# A Minibinder for a TIGR00725 Family Protein

The target was a TIGR00725 family protein from Candidatus Marinimicrobia, possibly a single domain of it.

Target sequence: MKHKKHIIAVFGGREADQKVLEEAELFGQLAAEAGWIIICGGKGGVMEAVCRGVDAKGGISVGLLPEGNDLEVNEYVSIPLATGLGYARNEVLALACHAACAFGGKYGTLSEIAHALNNQKPVASVESWKIYGVHECKHAREAFEWIQAQLK

Starting binder sequence: SKKELKKEATKIKAMIDKDENGEGEAIVIYEFPDGLAVVRLLDVFVKSEEELEKVVEEYLKKQ

In silico complex, binder last:
């Protein structure tokens, strides 16, 4: 059907440099304008920044929380999902998405990236790990455009 | 390939993708010239650096 919604995962830590947070927010804006659904861990830092960008443009974000409650979900998430899955949450993120984008440094996102690559999902990065199989980008717009090309 | 990864990597290291208790998934990282990395999940949850070392040692021996 021509109305299929693309689900894009965003990986990133609870703490990140201001530049990284700005790139994540821009990515969220671009994703919302494209009609993508953003899925993430739903907490602070990069996750909050991307959800803020999505919200600013009237888009939809899903926060997939590892706990059995949504007490730590950031205020910008559209749909908080308390799963209680703990670490299994990372595999669900990877399986549910059609593509992913990682924002930030070498730590805090590696497991999420590895799960996505293991499930043969396209993965872009901005200011993140230099990992084989990941499309390294300097800016959110580059990552957005690359992901858009991977989807069709 | 796994054989090529072991042969050509300049460094092999491991880490726990930690939660607030220092526990998490065990990961092996193969580092290459120019800073490129290949990441492998061991599909094992570990609770300490000691457990990490044990599971990584077993993983690498099988390659």
């Amino acid at each position: 059907m021509k109305h299929k919604k693309h689900i894009i995962a965003v990986f990133g830590g609870r703490e990140a440099d201001q530049k990284v947070l700005e790139e994540a927010e821009l990515f969220g804006q671009l994703a919302a304008e494209a009609g993508w659904i953003i899925i993430c861990g739903g907490k602070g830092g990069v996750m909050e920044a991307v959800c803020r960008g999505v919200d600013a443009k009237g888009g939809i974000s899903v926060g997939l929380l590892p706990e059995g409650n949504d007490l730590e979900v950031n205020e910008y998430v559209s749909i908080p999902l308390a799963t209680g899955l703990g670490y299994a949450r990372n595999e669900v993120l990877a399986l549910a998405c059609h593509a992913a984008c990682a924002f930030g440094g070498k730590y805090g996102t590696l497991s999420e990236i590895a799960h996505a690559l293991n499930n043969q999902k396209p993965v872009a990065s901005v200011e993140s790990w230099k990992i084989y199989g990941v499309h390294e980008c300097k800016h959110a717009r580059e990552a957005f455009e690359w992901i858009q090309a991977q989807l069709k | 390939s796994k054989k090529e990864l072991k042969k050509e990597a300049t460094k092999i290291k491991a880490m726990i993708d930690k939660d607030e208790n220092g526990e998490g998934e065990a990961i092996v990282i193969y580092e290459f010239p120019d800073g490129l990395a290949v990441v492998r999940l061991l599909d094992v949850f570990v609770k300490s650096e000691e457990e990490l070392e044990k599971v990584v040692e077993e993983y690498l021996k099988k390659q």

All structures and binding outcomes here were predicted by computer, not measured.

## 1. L36K

The L36K variant's predicted affinity rose above that of the starting sequence. Leu36, on the binder's third strand, had rested against target Lys130, Ile131 and Tyr132. Lysine gave up Ile131 but added a salt bridge to target Glu136, probably profiting from a long hydrocarbon stem with a charged tip. Nearby, binder Phe32 and Asp34 engaged target Tyr132. This design became the parent sequence for the next swaps.

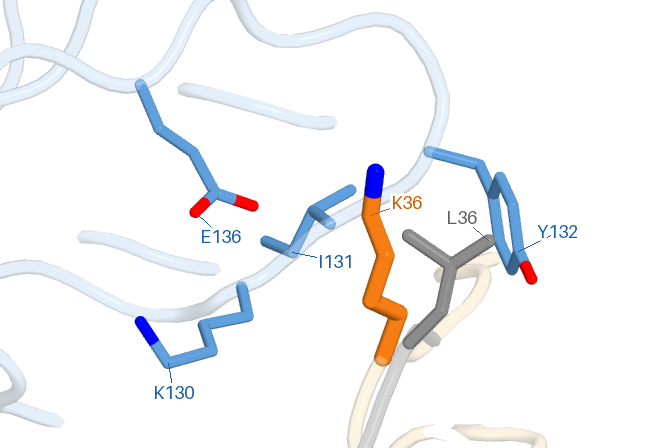
L36K beside target Lys130, Ile131, Tyr132 and Glu136, with the old side chain gray, the new one orange and target residues blue. The close-ups each come from a single predicted structure, whose polar contacts are dashed; the text goes by what most predictions agree on, which may be fewer bonds.

## 2. M15Y and L41Q

Once M15Y and L41Q were made, the binder was expected to grip the target more loosely than the parent sequence did. On the first strand, Tyr15 kept methionine's contact with target Tyr107, hydrogen-bonded to its backbone and reached Leu110. On the third, Gln41 kept leucine's contact with target Ala114 but lost His115, while binder Val39 left target Ile131. The lost packing may have outweighed the gains. Neither swap was kept.

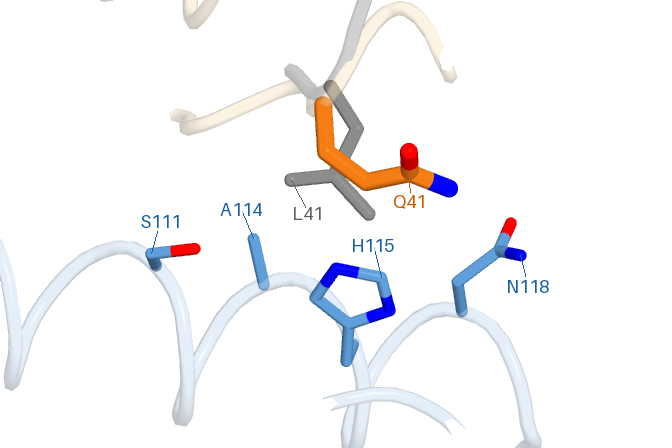
L41Q with target Ser111, Ala114, His115 and Asn118.

## 3. D17Y and E25R

Versus the parent sequence, D17Y with E25R was predicted to bind worse. Both acidic loop residues had hydrogen-bonded to target Ser111, and binder Glu25 also to target His115. Tyr17 instead lay against target Tyr107, Gly108 and Ser111, while Arg25 formed a salt bridge with target Glu91. These contacts apparently did not repay the lost hydrogen bonds, and the design was dropped.

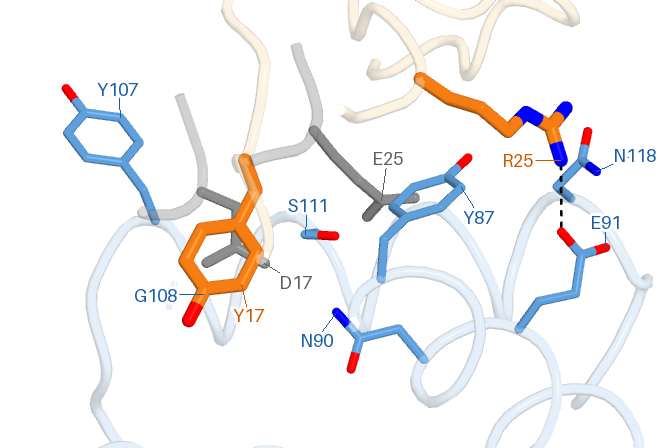
D17Y and E25R near target Tyr87, Glu91, Tyr107 and Ser111.

## 4. F32N, G35K and F45L

With F32N, G35K and F45L, predicted affinity sank far below that of the parent sequence, which was retained. Phe32, on the binder's second strand, had leaned on target Tyr132; Gly35, on the third, had grazed target Lys130; and loop residue Phe45 had met target Tyr87. The variant could not be placed reliably. Losing a nonpolar side chain at 32 or glycine's backbone freedom at 35 might have been responsible.

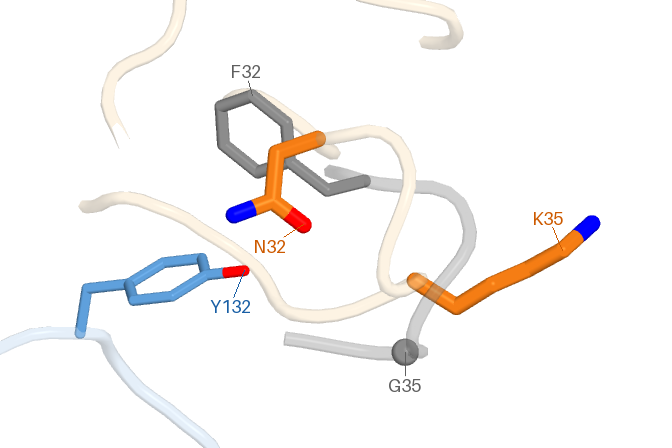
F32N and G35K near target Tyr132, with the variant laid onto the earlier design's pose.

## 5. I27F, F32L, D34R and A37E

After I27F, F32L, D34R and A37E, the modelled grip was far looser than that of the parent sequence. Second-strand Ile27 had touched target Ser111, while binder Phe32 and loop residue Asp34 had held target Tyr132. Third-strand Ala37 had made backbone-to-backbone hydrogen bonds with target Lys130 and Tyr132, as in a β-sheet. No dependable complex emerged to show which swap mattered, and all were discarded.

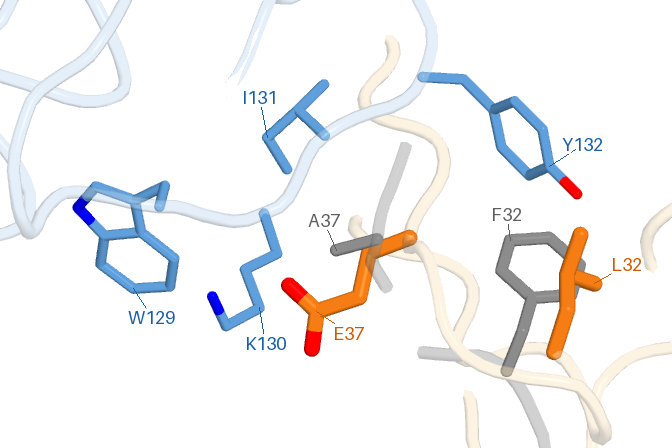
A37E and F32L with target Trp129, Lys130, Ile131 and Tyr132.

## 6. E25D, I29F and L41A

Against the parent sequence, E25D, I29F and L41A were computed to bind far worse. Binder Asp25 preserved the hydrogen bonds to target Ser111 and His115 but lost its packing against Tyr87 and His115. Second-strand Phe29 lost isoleucine's contact with target Leu110. Binder Ala41 left target Ala114, although it kept His115 and gained a backbone hydrogen bond to Asn118. Binder Asp43 also came near the like-charged target Glu91. Thinner packing and repulsion probably both contributed, and the parent sequence stood.

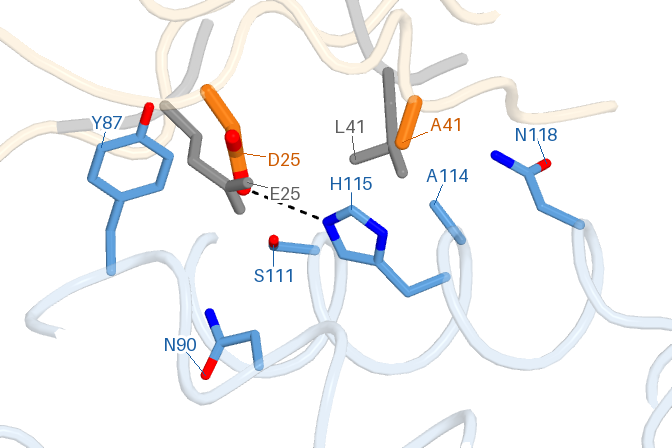
E25D and L41A near target Tyr87, Ser111, Ala114, His115 and Asn118.

## 7. K36S, A37V and V39M

The predicted affinity of the K36S, A37V and V39M variant fell far below that of the parent sequence. All three swaps lay on the binder's third strand, where Val39 had nestled among target Leu110, Ala114 and Ile131. The new arrangement was uncertain, but serine could not reproduce the salt bridge to target Glu136, and methionine may have overfilled valine's site. The design was set aside.

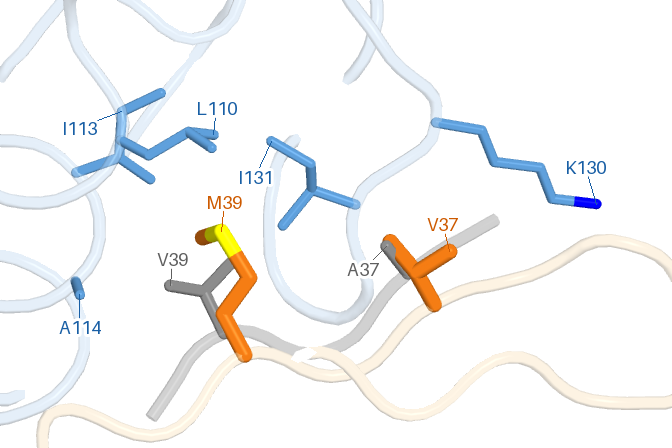
V39M and A37V near target Leu110, Ala114, Lys130 and Ile131.

## 8. D34P, A37P, L41F and F45Y

With D34P, A37P, L41F and F45Y in place, the binder was expected to hold far more loosely than the parent sequence. No convincing pose was found. Proline lacks an amide hydrogen, so at binder position 37 it probably disrupted the backbone pairing with target Lys130 and Tyr132. The other swaps changed residues that had contacted target Tyr132, Ala114, His115 and Tyr87, and may also have contributed. None was carried forward.

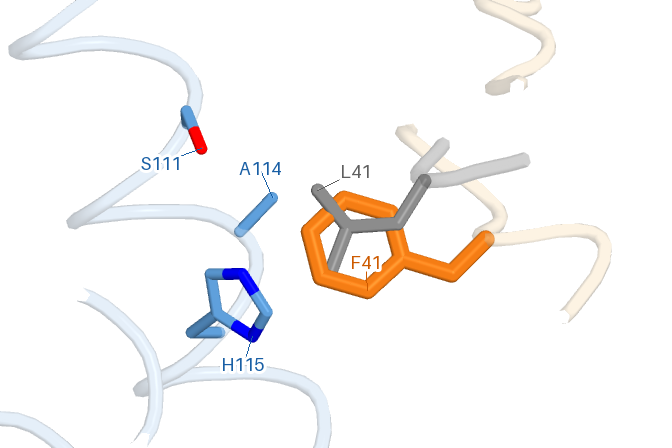
L41F with target Ser111, Ala114 and His115.

## 9. I27S, K36Y and A37Q

Compared with the parent sequence, I27S, K36Y and A37Q were predicted to bind far worse. The swaps removed the binder's nonpolar side chain beside target Ser111, took away the charge facing target Glu136, and put a polar group on the backbone-paired strand. The binding geometry remained unresolved, so these costs could only be inferred. The parent sequence was unchanged.

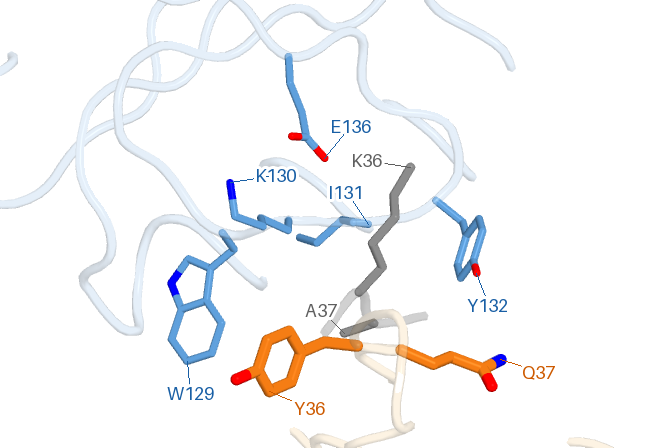
K36Y and A37Q near target Trp129, Lys130, Tyr132 and Glu136, with the variant laid onto the earlier design's pose.

## 10. M15W, K36N and V38Y

For M15W, K36N and V38Y, computed affinity dropped below that of the parent sequence. Binder Trp15 stayed on target Tyr107 and hydrogen-bonded to Ser111, while binder Asp17 lost its own bond to that serine. Third-strand Tyr38 met target Tyr132, as valine had. Binder Asn36 still touched target Lys130 and Tyr132 but offered no salt bridge, a plausible source of the decline. The swaps were dropped.

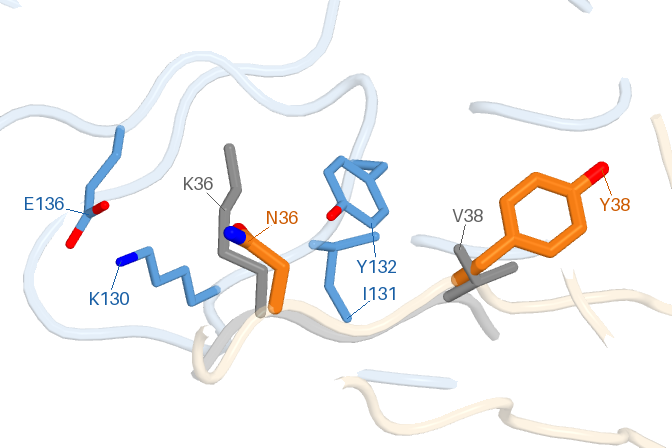
K36N and V38Y with target Lys130, Ile131, Tyr132 and Glu136.

## 11. D34H and A37I

Once D34H and A37I were introduced, the predicted grip was far looser than that of the parent sequence. The swaps replaced the binder aspartate that had hydrogen-bonded to target Tyr132 and added a β-branched side chain where the backbones had paired. Either could have disturbed this region, but the modelled complex was too uncertain to tell. Neither was retained.

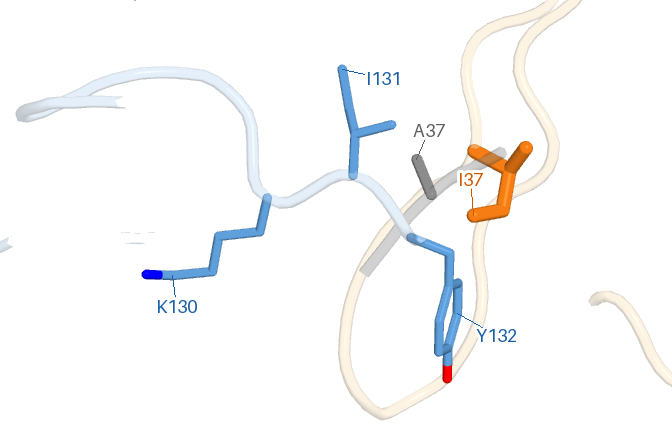
A37I near target Lys130, Ile131 and Tyr132, with the variant laid onto the earlier design's pose.

## 12. M15Y, E20K, A37F and R40T

Versus the parent sequence, M15Y, E20K, A37F and R40T were predicted to bind better. Binder Phe37 preserved the backbone pairing and added packing against target Trp129. Its flat ring perhaps suited that aromatic surface better than the other replacements had, though none was tested alone. Binder Tyr15 added contact with target Leu110 and hydrogen bonds to Ser111 and the Tyr107 backbone. Binder positions 20, in a loop, and 40, on the third strand, made no lasting contact before or after. This design became the parent sequence.

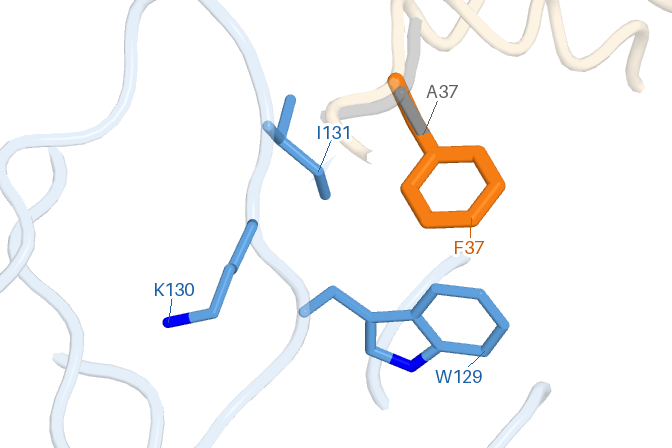
A37F with target Trp129, Lys130 and Ile131.

## 13. E25L and K36Y

The E25L and K36Y variant's expected affinity sank far below that of the parent sequence, which stayed in place. Leucine could not supply binder Glu25's hydrogen bond to target His115, nor tyrosine binder Lys36's salt bridge to target Glu136. No trustworthy pose resulted, but the outcome fitted the earlier declines whenever that lysine was replaced.

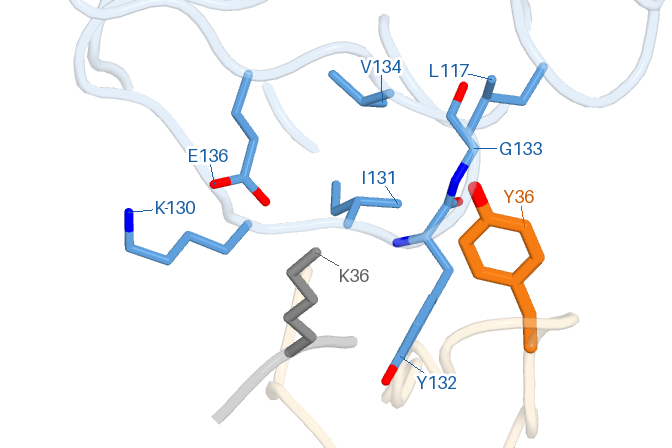
K36Y near target Lys130, Tyr132 and Glu136, with the variant laid onto the earlier design's pose.

## 14. Y15F, F37V, V39I and L41I

After Y15F, F37V, V39I and L41I, the binder was predicted to grip far more loosely than the parent sequence, and its placement became uncertain. Binder position 15 lost its hydrogen-bonding hydroxyl, and 37 lost the ring that had met target Trp129. Isoleucines at 39 and 41 changed the shapes facing target Ala114. Nonpolar character alone was apparently insufficient, and the design was abandoned.

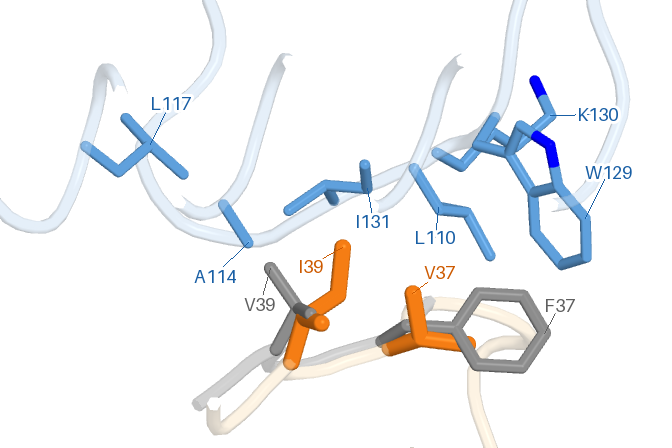
V39I and F37V near target Leu110, Ala114, Trp129 and Ile131.

## 15. L41Q

Relative to the parent sequence, L41Q alone was computed to bind far worse. Binder Leu41 had lain against target Ala114, His115 and Asn118, and with glutamine no reliable complex was obtained. In this sequence context, the polar amide apparently could not substitute for leucine's packing. Leucine was kept.

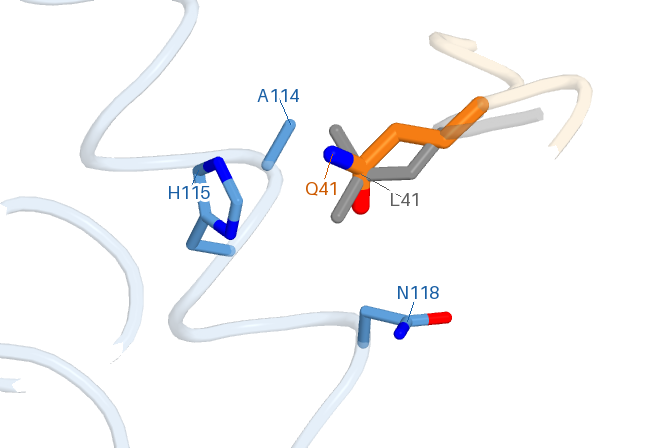
L41Q with target Ala114, His115 and Asn118.

## 16. L5Y, F32M and F45L

With L5Y, F32M and F45L, predicted affinity climbed above that of the parent sequence. Binder Met32 and Leu45 maintained the phenylalanines' contacts with target Tyr132 and Tyr87, respectively, while loop residue Tyr5 lost leucine's contact with Tyr132. Elsewhere, binder Lys13 hydrogen-bonded to target Tyr107, and binder Asp19 reached target Gly86 and the Tyr87 backbone. Binder Tyr15 lost its links to target Leu110 and Ser111. The swapped residues' own contacts did not explain the gain. This design became the parent sequence.

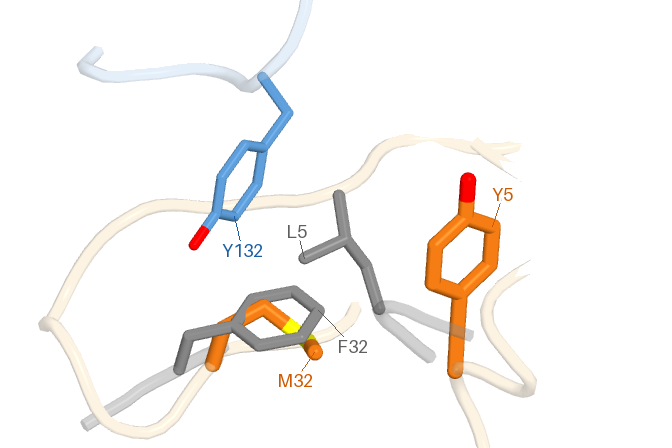
F32M and L5Y near target Tyr132.

## 17. I27S, L41Q and L52A

Once I27S, L41Q and L52A were made, the expected grip was far looser than that of the parent sequence. Binder Ser27 lost isoleucine's contact with target Ser111, and binder Gln41 touched target Ala114 in place of His115 and Asn118. Binder Asp17 lost its hydrogen bond to target Asn90, and binder Val39 left target Ile131. Position 52, in the binder's helix, never steadily met the target, so any effect there was probably indirect. The interface appeared to loosen broadly, and the swaps were discarded.

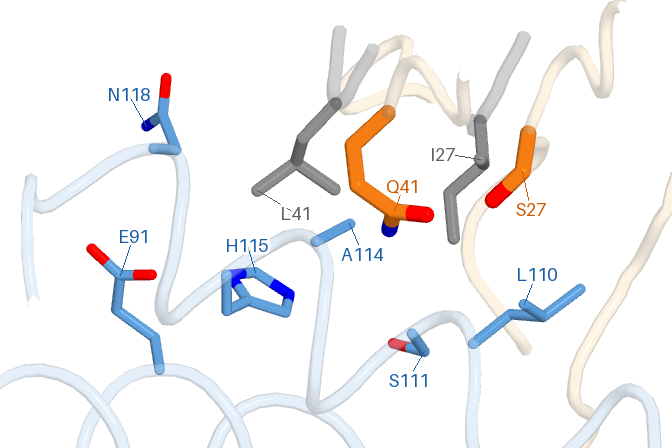
L41Q and I27S near target Ser111, Ala114, His115 and Asn118.

## 18. E25T and L41Q

Versus the parent sequence, E25T with L41Q was predicted to bind better. Binder Thr25 kept glutamate's contact with target Tyr87. Binder Gln41 now lay against target Ala114 and His115, with a backbone hydrogen bond to Asn118. Binder Tyr15 regained target Leu110 and hydrogen bonds to the Tyr107 and Ser111 backbone, although binder Lys13 and Ile29 left Tyr107. Given L41Q's earlier results, its effect seemed to depend on context; the smaller, uncharged threonine may have helped accommodate it. Both swaps were kept.

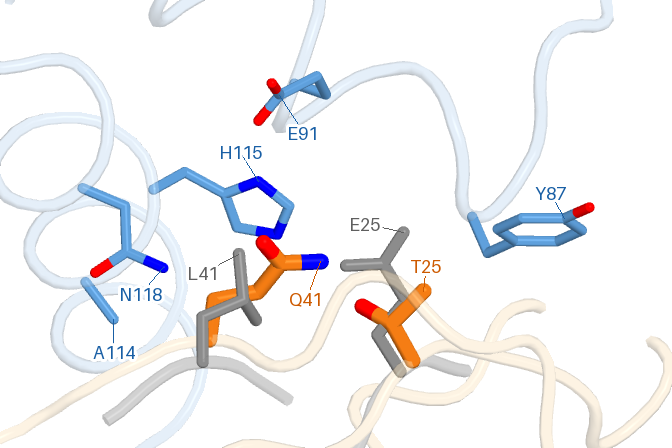
E25T and L41Q near target Tyr87, Ala114, His115 and Asn118.

## What the predictions favored

Design 18 was the best overall, with a confidently modelled interface and far stronger predicted binding than the starting sequence.

Final binder sequence: SKKEYKKEATKIKAYIDKDKNGEGTAIVIYEMPDGKFVVTQLDVLVKSEEELEKVVEEYLKKQ

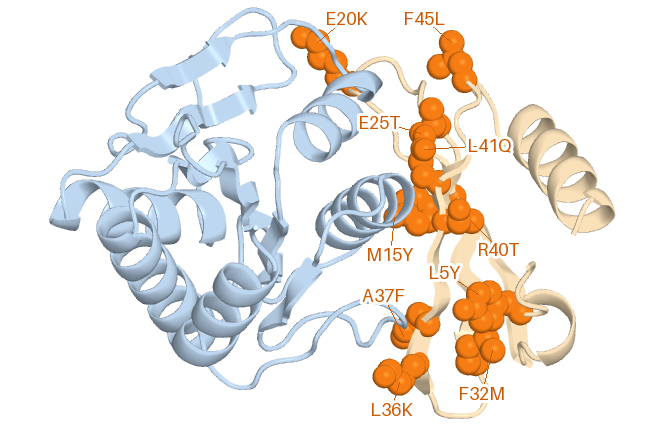
The whole final complex, with the target pale blue, the binder pale orange and side chains that differ from the start as orange spheres.

The predictions favored a binder strand paired with the backbone of target Lys130 and Tyr132. Along it, they favored lysine at 36 for target Glu136, phenylalanine at 37 for target Trp129, and compact valine at 39 among target Leu110, Ala114 and Ile131. Binder Met32, Asp34 and Val38 supplied nonpolar packing and a hydrogen bond around target Tyr132.

Against the target's helices, the favored binder had isoleucines at 27 and 29 for packing, with Tyr15 and Asp17 hydrogen-bonding around target Tyr107, Ser111 and Asn90. Binder Asp19, Thr25 and Leu45 met target Tyr87, and binder Thr40 hydrogen-bonded to target Asn118. Position 41 suited leucine, with glutamine favored only in the design that also carried Thr25.

The predictions argued against removing the binder's charge at 36, replacing Asp34, Ile27 or Ile29, enlarging Val39, or placing proline, polar or β-branched residues at 37. Because those swaps were all tested alongside others, each warning remained an inference.